The target is a DUF3081 domain-containing protein from Alteromonadales, and the sequence used here may be only one domain of it. The binder is a nanobody, a single antibody domain that grips its target mainly with three loops, CDR1, CDR2 and CDR3. Both chains are numbered sequentially from their first residue. Every structure and outcome below is a computer prediction; none has been tested at the bench.

Target sequence: MKNQLDVSGLLAAFNKISQYGQRTESGYKLDGIEASSDFDGYTVYLSDGVSQLTVFFHNKYQLDTPDNAASERLLNKLTYIQTHEY

Starting binder: QVQLVESGGGLVQAGGSLRLSCAASGRIFSINGMAWFRQAPGKEREFVAAVSRSGRAAYADSVKGRFTISRDNAKNTVFLQMNSLKPEDTAVYYCAAGFVFLGDIPEEYFFYWGQGTQVTVSS

Backbone model:
Amino acid sequence: MKNQLDVSGLLAAFNKISQYGQRTESGYKLDGIEASSDFDGYTVYLSDGVSQLTVFFHNKYQLDTPDNAASERLLNKLTYIQTHEY
Amino acid sequence: QVQLVESGGGLVQAGGSLRLSCAASGRIFSINGMAWFRQAPGKEREFVAAVSRSGRAAYADSVKGRFTISRDNAKNTVFLQMNSLKPEDTAVYYCAAGFVFLGDIPEEYFFYWGQGTQVTVSS
């Protein structure tokens, strides 16, 4: 199943969570999505607690999810965050 | 709200030097890599230099050996030291914040942009 967002959109969502979200032990959290990364951003993680999207450099990503409904919920939330004005 | 502010542009003779500065708000600076892009009249905006959060730098071939990018984390400021300037370096220089990957540094990975500062190199 293909992601609705491209890598650029996923990075935009990550940036909004990191800028406007609340600091957590591993990163930042906004609107139910936790964002974290390694130090230089080679690997970026986005999770709603049920599913996890991992973004690698070279325009690659991997979605770890229990089913299609869970994946859709995560992707829809990321699209919302990407486009929402905070 | 724009939270990147460039300064240090101006007119300089060929062979001269300028140092550009870009002040960023604290969270933008701390969560992002920083870069300089430039746009000459009638041309597309092009990558100049980038520095990651850890200080890893990358340069366009046209500026290697002449330009140095650095970041001062205590001041939330990124600098571009431009030496041996040439007329072809004339452009508006933009500071940007975003992702600095190894190799390719496309401008669509930069989500915060300053207003730009003019650099003019006379012959």
């Amino acid at each position: 199943m293909k992601n609705q967002l491209d890598v650029s959109g996923l990075l935009a969502a990550f940036n909004k969570i990191s800028q406007y979200g609340q600091r957590t032990e591993s990163g930042y959290k906004l609107d139910g999505i936790e964002a974290s990364s390694d130090f230089d951003g080679y690997t970026v993680y986005l999770s709603d607690g049920v599913s996890q999207l991992t973004v690698f450099f070279h325009n690659k990503y991997q979605l770890d999810t229990p089913d299609n409904a869970a994946s859709e919920r995560l992707l829809n939330k990321l699209t919302y965050i990407q486009t929402h004005e905070y | 709200q724009v939270q990147l502010v460039e300064s240090g542009g101006g007119l300089v003779q060929a062979g001269g030097s300028l140092r550009l500065s870009c002040a960023a708000s604290g969270r933008i600076f701390s969560i992002n890599g920083m870069a300089w892009f430039r746009q000459a009249p009638g041309k597309e905006r092009e990558f100049v230099a980038a520095v990651s959060r850890s200080g890893r730098a990358a340069y366009a071939d046209s500026v290697k050996g002449r330009f140095t990018i650095s970041r001062d984390n205590a001041k939330n400021t990124v600098f571009l030291q431009m030496n041996s300037l040439k007329p072809e370096d004339t452009a508006v220089y933009y500071c940007a914040a975003g992702f600095v990957f190894l190799g390719d540094i496309p401008e669509e990975y930069f989500f915060y942009w300053g207003q730009g500062t003019q650099v003019t190199v006379s012959s």

The site on the target has two characters. One part is greasy: L11 and F14 on a helix, with V44 and F57 on strands nearby. The other is more polar: N15, S18 and Q19 further along the helix, Y28 on a strand, and a loop running F39, D40, G41, Y42, where D40 carries a negative charge.

The starting binder meets the greasy part with CDR3, using F99, F101, Y109 and F111. Its R27, in CDR1, hydrogen-bonds to the target's backbone at S18, Q19 and G21. In CDR2, R53, S54 and R56 reach the target's F39, D40 and Y42. Each candidate below changes the running best, which is the starting binder at first.

**Candidate 1: L to M at position 102**

Problem: Position 102 is in the binder's CDR3. The mutation is L to M. Does one greasy side chain do the job of another here?

Solution: The prediction barely moves, so the running best stays as it is. The binder's L102 packs against the target's Y42, and M102 does the same. Both side chains are nonpolar and similar in size, which probably explains the tie.

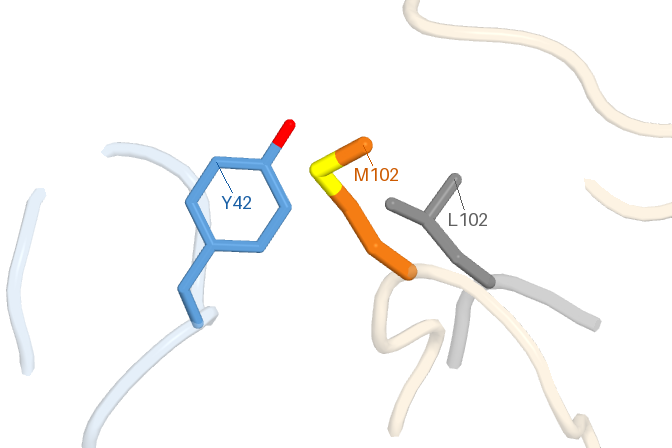
L to M at position 102, near the target's Y42; the old side chain is gray, the new one orange and the target's residues blue. Only one of the repeated predictions is pictured each time, with dashes for its possible hydrogen bonds; the text follows the consensus of the predictions, so the two can differ.

**Candidate 2: F to S at position 29, G to D at position 103**

Problem: Two mutations arrive together, F to S at position 29 in CDR1 and G to D at position 103 in CDR3. What happens when both positions turn polar?

Solution: This candidate is more likely to bind, by the model, and becomes the running best. Neither F29 nor G103 had a steady contact with the target. S29 now hydrogen-bonds to the target's Y28, while D103 still touches nothing steadily. Nearby, the binder's S30 gains a hydrogen bond to the target's Q19 and packs on Y28, though I31 loses its packing on S18. A small polar residue plausibly suits this polar edge, but the pair was never split, so the credit stays shared.

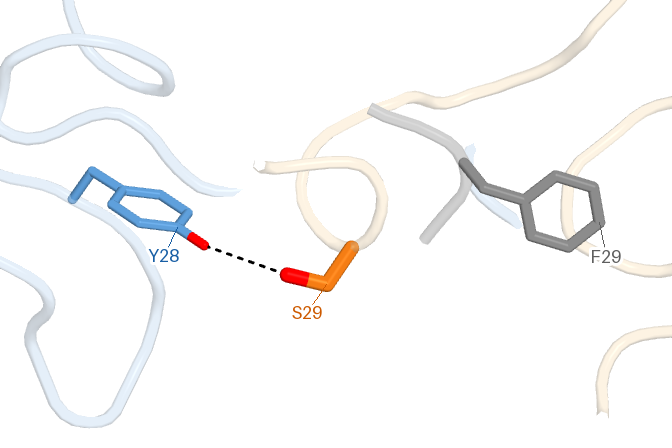
F to S at position 29, near the target's Y28, with the old binder laid onto the new pose.

**Candidate 3: F to L at position 99, Y to Q at position 109**

Problem: Both mutations replace aromatic residues in CDR3: F to L at position 99 and Y to Q at position 109. Can the loop do without those two rings?

Solution: The modelled interaction gets far weaker, and the running best is kept. F99 had packed against the target's L11, F14 and V44. Y109 had packed on V7, S8 and L11 and hydrogen-bonded to N59. The model cannot place the new version reliably, so its contacts are unknown. Losing aromatic surface over a greasy patch is a likely cause, but the two changes cannot be separated.

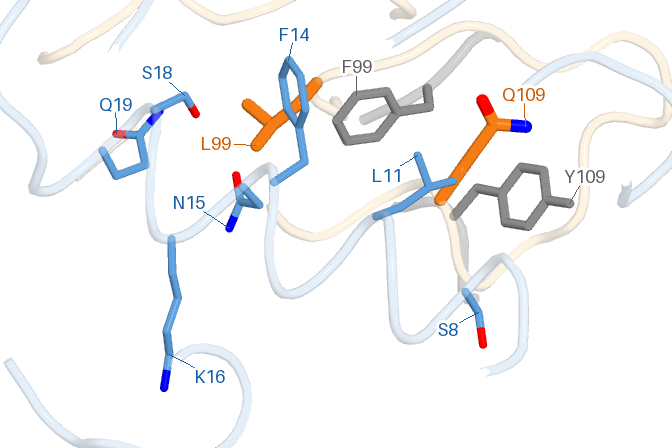
F to L at position 99 and Y to Q at position 109, near the target's L11, F14 and S8, with the variant laid onto the earlier design's pose.

**Candidate 4: S to A at position 54, E to D at position 108**

Problem: Here S becomes A at position 54 in CDR2, and E becomes D at position 108 in CDR3. How much do these two small trims matter?

Solution: Very little: the candidate ranks level with the running best, which is retained. The binder's S54 was packing on the target's D40, and A54 still does. E108 was packing on the target's S8; D108 keeps that and adds a hydrogen bond to it. With the old contacts preserved, a near-tie is unsurprising.

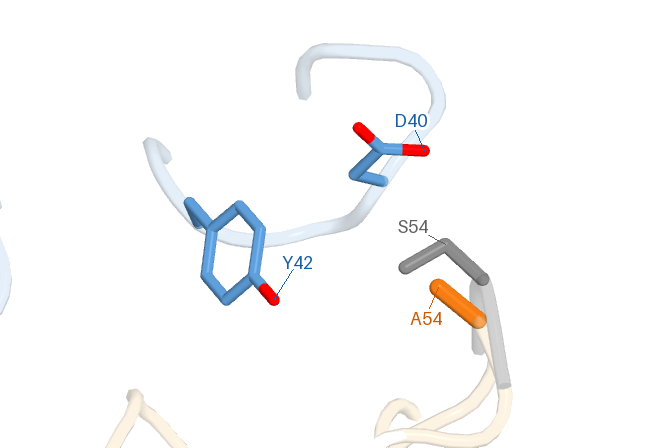
S to A at position 54, near the target's D40 and Y42.

**Candidate 5: F to H at position 111**

Problem: Position 111 lies late in CDR3. The mutation is F to H, which keeps a ring but makes it more polar. Is a ring enough?

Solution: No, by the model: this candidate falls far behind, and the running best stands. F111 had packed on the target's L11, A12 and N15. No dependable placement emerges for H111, so what it touches is unclear. The likely problem is polarity, since histidine is a poorer match than phenylalanine for greasy neighbors such as L11 and A12.

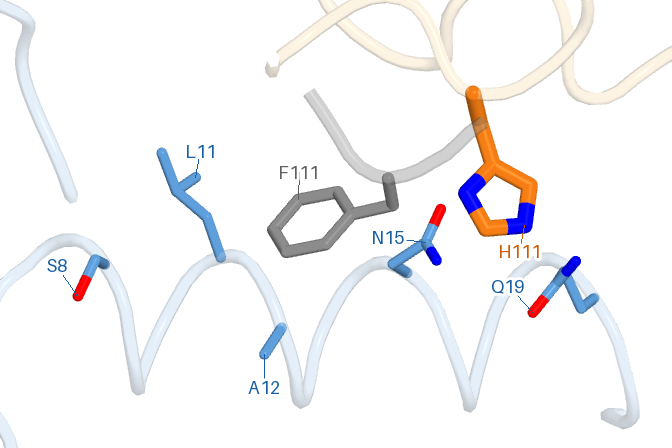
F to H at position 111, near the target's L11, A12 and N15.

**Candidate 6: F to Y at position 101, F to L at position 111**

Problem: Two CDR3 phenylalanines change at once: F to Y at position 101, and F to L at position 111. One gains a hydroxyl, the other loses its ring. What is the net effect?

Solution: The candidate comes out behind in the prediction, and the running best does not change. F101 had packed on the target's L11, Y42, V44 and F57, and F111 on L11, A12 and N15. The model is unsure where the replacements sit. A polar hydroxyl among greasy residues, or the smaller leucine, could be to blame; this pair does not say which.

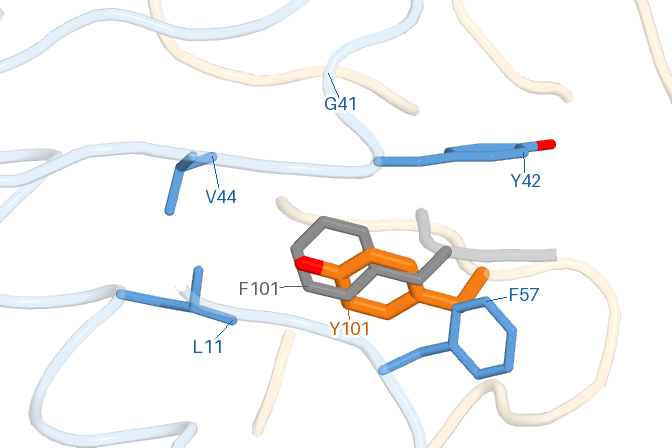
F to Y at position 101, near the target's L11, Y42, V44 and F57.

**Candidate 7: S to Q at position 30, F to N at position 111**

Problem: The mutations are S to Q at position 30 in CDR1 and F to N at position 111 in CDR3. Can longer and more polar side chains serve at these two places?

Solution: This candidate is less likely to bind, by the model, so the running best carries on. S30 had packed on the target's S18 and Y28 and hydrogen-bonded to Q19, while F111 covered L11, A12 and N15. Neither new residue is placed with confidence. Putting polar asparagine where a greasy ring had been is a plausible cost, though Q30 may contribute too.

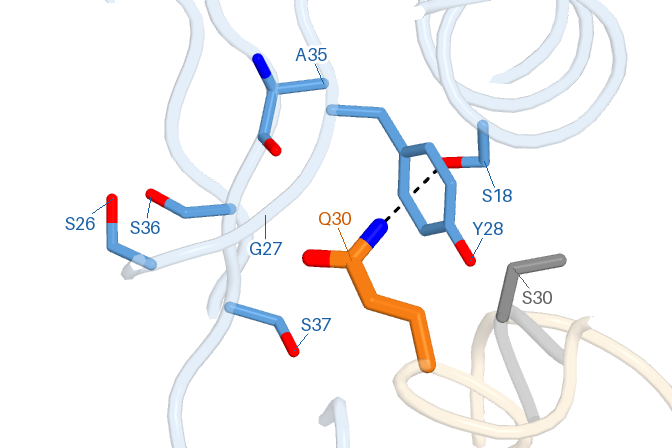
S to Q at position 30, near the target's S18 and Y28.

**Candidate 8: S to F at position 54, F to S at position 99**

Problem: S becomes F at position 54 in CDR2, while F becomes S at position 99 in CDR3. Does it matter which loop holds the aromatic residue?

Solution: The predicted binding drops sharply, and the running best remains. S54 had packed on the target's D40, and F99 on L11, F14 and V44. The model gives no trustworthy position for either replacement. Serine is small and polar, a likely mismatch for the greasy patch, but bulky F54 may also do harm.

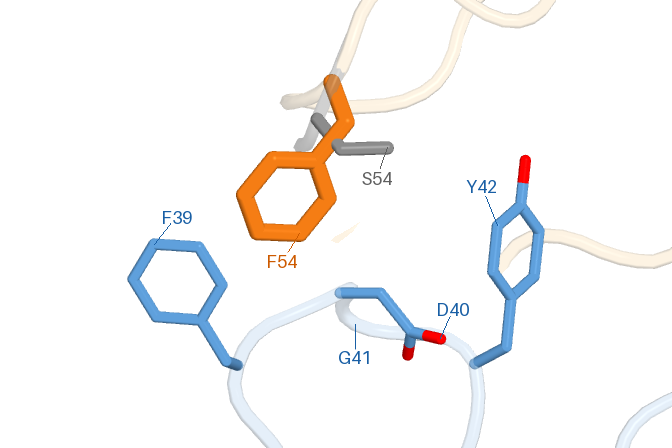
S to F at position 54, near the target's F39, D40, G41 and Y42.

**Candidate 9: F to L at position 99, L to I at position 102**

Problem: Two greasy swaps in CDR3: F to L at position 99 and L to I at position 102. Is nonpolar character enough here?

Solution: It appears to be, in this pairing: the prediction is about even, and the running best stays put. L99 packs on the target's F14 and N15, giving up L11 and V44. I102 keeps L102's contacts with Y42 and F57. Elsewhere, the binder's R53 gains contacts with F39 and D40, while S30 loses its hydrogen bond to Q19. These gains and losses may roughly cancel.

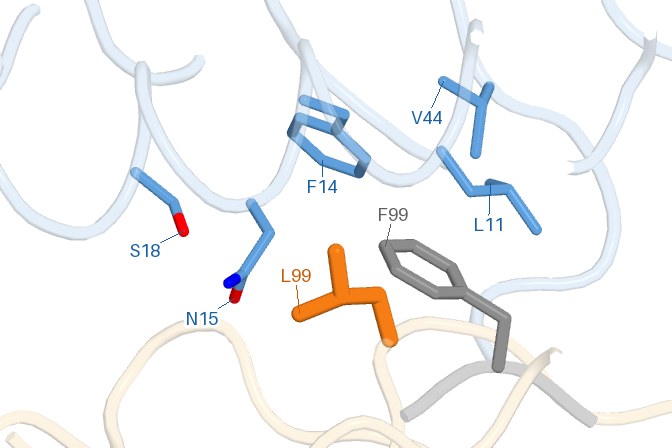
F to L at position 99, near the target's L11, F14, N15 and V44.

**Candidate 10: S to T at position 52, P to R at position 106**

Problem: S becomes T at position 52 in CDR2, and P becomes R at position 106 in CDR3. Can positions without steady contacts be put to work?

Solution: The candidate comes out ahead in the prediction and is the new running best. T52 now packs on and hydrogen-bonds to the target's D40, and R106 packs on N59. R53 also gains packing on F39 and a hydrogen bond from its own backbone to D40. In exchange, the binder's N32 loses a hydrogen bond to the backbone of G41. The added contacts fit the gain, but do not show which mutation matters more.

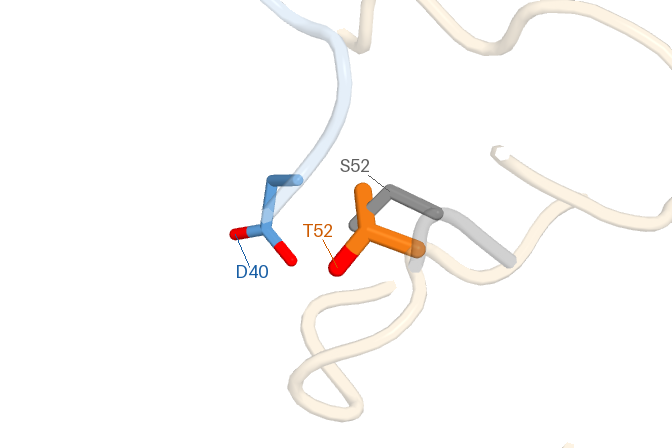
S to T at position 52, near the target's D40.

**Candidate 11: N to P at position 32**

Problem: A single mutation in CDR1, N to P at position 32. What does exchanging a polar side chain for a compact nonpolar one do?

Solution: The modelled interaction gets much stronger, and this candidate takes over as the running best. N32 had packed on the target's G41; P32 packs on both D40 and G41, and the binder's F99 now reaches G41 as well. Against that, S29 loses its hydrogen bond to Y28 and S30 its packing on S18. The contact changes are modest and mixed, so they do not fully explain so large a gain.

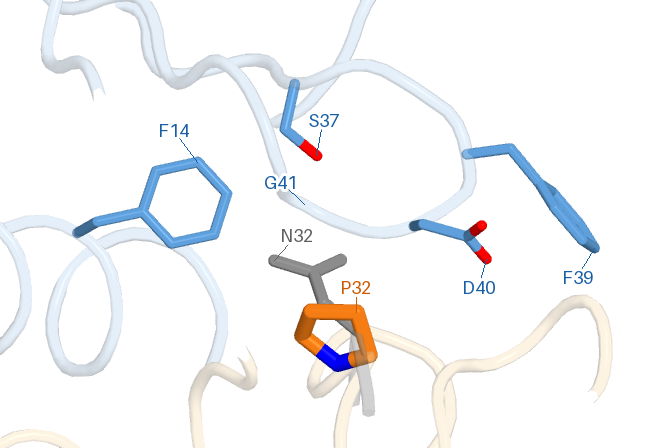
N to P at position 32, near the target's D40 and G41.

**Candidate 12: S to L at position 54**

Problem: Position 54 in CDR2 is changed alone, S to L. Would a larger greasy side chain be an improvement beside this loop?

Solution: Not in the prediction, where it ranks behind, so the running best holds. S54 packs on the target's F39 and hydrogen-bonds to D40 through both its side chain and its backbone. L54 keeps the backbone bond and packs on both residues, but its nonpolar side chain cannot make the other bond. That loss beside a charged residue probably counts. P32 also loses D40, and F99 loses G41.

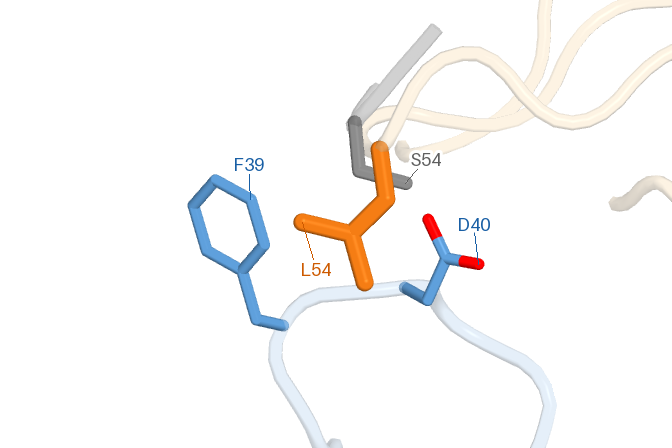
S to L at position 54, near the target's F39 and D40.

**Candidate 13: F to L at position 111**

Problem: F to L at position 111 in CDR3 now appears by itself. Is leucine an adequate stand-in?

Solution: The model rates it less likely to bind, and the running best is unchanged. L111 still packs on the target's A12 and N15 but loses L11. The binder's F101 also loses L11, and S30 its hydrogen bond to Q19. Leucine is greasy but smaller than phenylalanine, and lacks the ring, so it probably covers less of the patch.

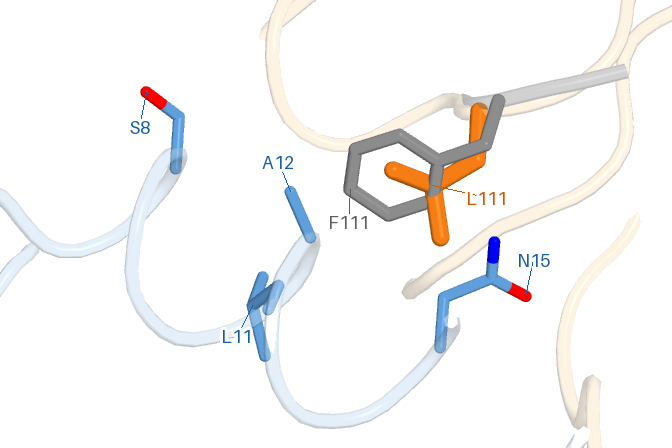
F to L at position 111, near the target's L11, A12 and N15.

**Candidate 14: I to E at position 31**

Problem: In CDR1, I becomes E at position 31, trading a greasy side chain for a negative charge. Does this spot accept it?

Solution: The candidate trails in the prediction, and the running best survives. I31 made only marginal contact with the target's N15 and Q19, and E31 makes no steady contact at all. S30 next door loses its hydrogen bond to S18. A charge with no partner on the target is a plausible handicap, though the contacts lost are few.

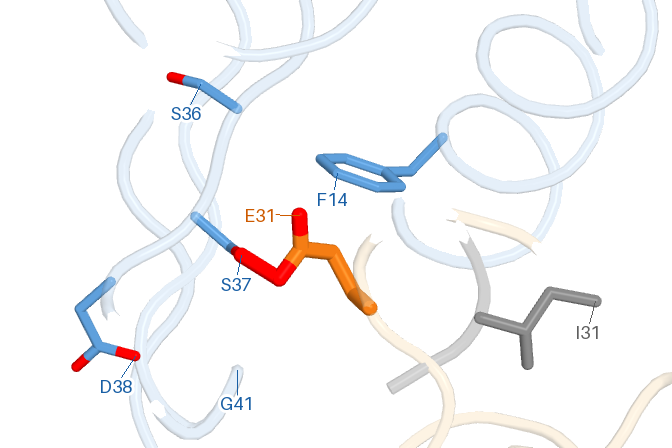
I to E at position 31, near the target's F14, S36, S37, D38 and G41, with the old binder laid onto the new pose.

**Candidate 15: I to T at position 28, P to E at position 32**

Problem: Two CDR1 mutations: I to T at position 28 and P to E at position 32. How does a negative charge fare at position 32?

Solution: Badly, in this pair: predicted binding falls a long way, and the running best is kept. P32 had packed on the target's D40 and G41; E32 instead hydrogen-bonds to S37. Position 28 has no steady contact before or after. R53 also loses its hydrogen bond to the backbone of F39. Negative E32 would likely be repelled by negative D40, but a share for T28 cannot be excluded.

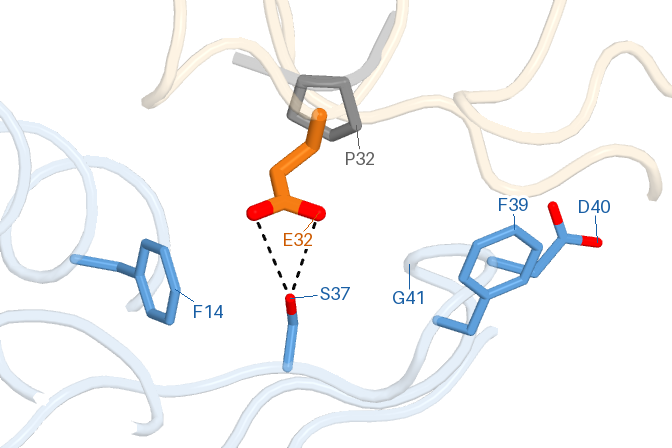
P to E at position 32, near the target's S37, D40 and G41.

**Candidate 16: F to L at position 99, F to K at position 111**

Problem: In CDR3, F becomes L at position 99 and F becomes K at position 111. Can a positive charge work beside a leucine here?

Solution: The computed result is far worse, so the running best stays. F99 had packed on the target's L11, F14, G41 and V44, and F111 on L11, A12 and N15. The new side chains have no reliable placement. Charged lysine is a likely misfit against L11 and A12, yet the two effects remain tangled.

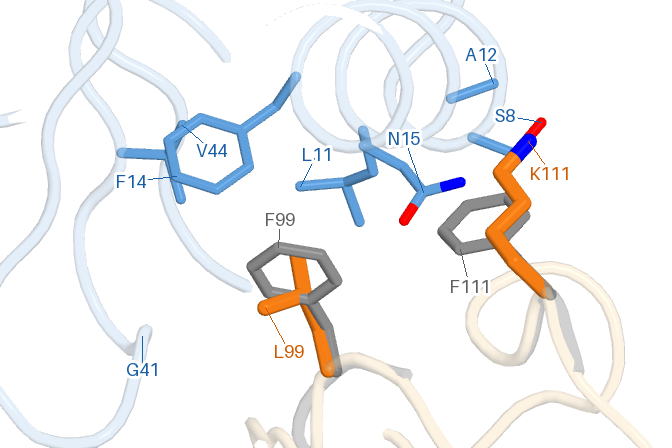
F to L at position 99 and F to K at position 111, near the target's L11, A12, F14 and V44, with the variant laid onto the earlier design's pose.

**Candidate 17: R to E at position 27, F to I at position 111**

Problem: R becomes E at position 27 in CDR1, reversing its charge, and F becomes I at position 111 in CDR3. What do the two do together?

Solution: The modelled interaction weakens greatly, and the running best is not replaced. R27's side chain had hydrogen-bonded to the target's backbone at S18, Q19 and G21 and packed on Q19 and Y28. E27 keeps only the hydrogen bond from its own backbone to Q19. I111 keeps N15 but loses L11 and A12. Both losses plausibly hurt, in unknown proportions.

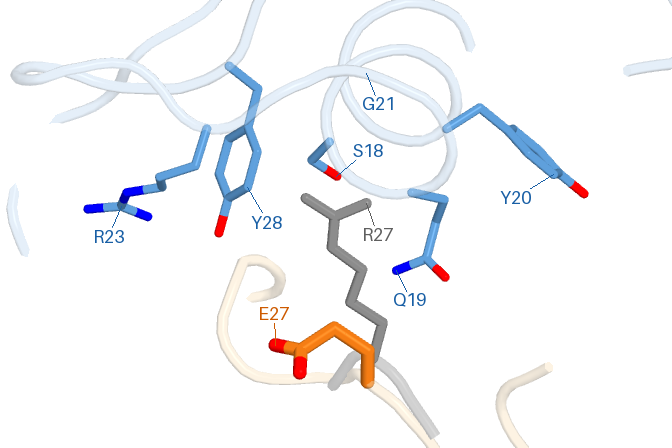
R to E at position 27, near the target's S18, Q19, G21 and Y28.

The overall best is therefore candidate 11, which the model ranks far ahead of the starting binder. It carries S29, P32, T52, D103 and R106.

Final binder: QVQLVESGGGLVQAGGSLRLSCAASGRISSIPGMAWFRQAPGKEREFVAAVTRSGRAAYADSVKGRFTISRDNAKNTVFLQMNSLKPEDTAVYYCAAGFVFLDDIREEYFFYWGQGTQVTVSS

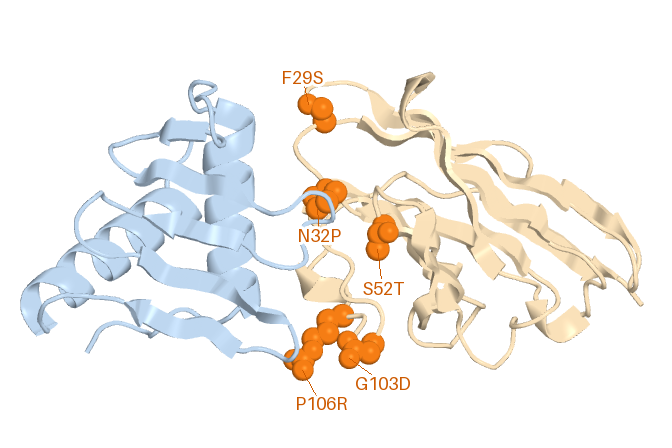
The whole final complex, target pale blue and binder pale orange, with the side chains that differ from the start as orange spheres.

**What this target wants from a binder**

The predictions favor a greasy, aromatic CDR3 over the target's L11, F14, V44 and F57. Position 111 gives the clearest lesson: H and L each lower the prediction alone, and N, K and I do so in company, so keep F. Position 99 is less strict. L holds level beside I102 but appears in two pairs that fall far behind, and S appears in another. F101 and Y109 are best kept, though each was changed only alongside another residue. Position 102 accepts L, M or, paired with L99, I.

Around the target's D40, the predictions favor compact side chains and hydrogen bonds. P at position 32 brings the largest single gain, while E there, paired with T28, does badly. S suits position 54: L alone is worse, F fails in a pair, and A was tolerated in an earlier background. T52 and R106 help as a pair. R56 forms a salt bridge with D40 in the final model, a sensible match of charges that no candidate tests.

Along the polar edge, R27 reaches the target's backbone and looks worth keeping, though its only replacement came with a change at 111. S29 arrived in a winning pair with D103. Avoid a negative charge at position 31, and be wary of one at 27 or 32.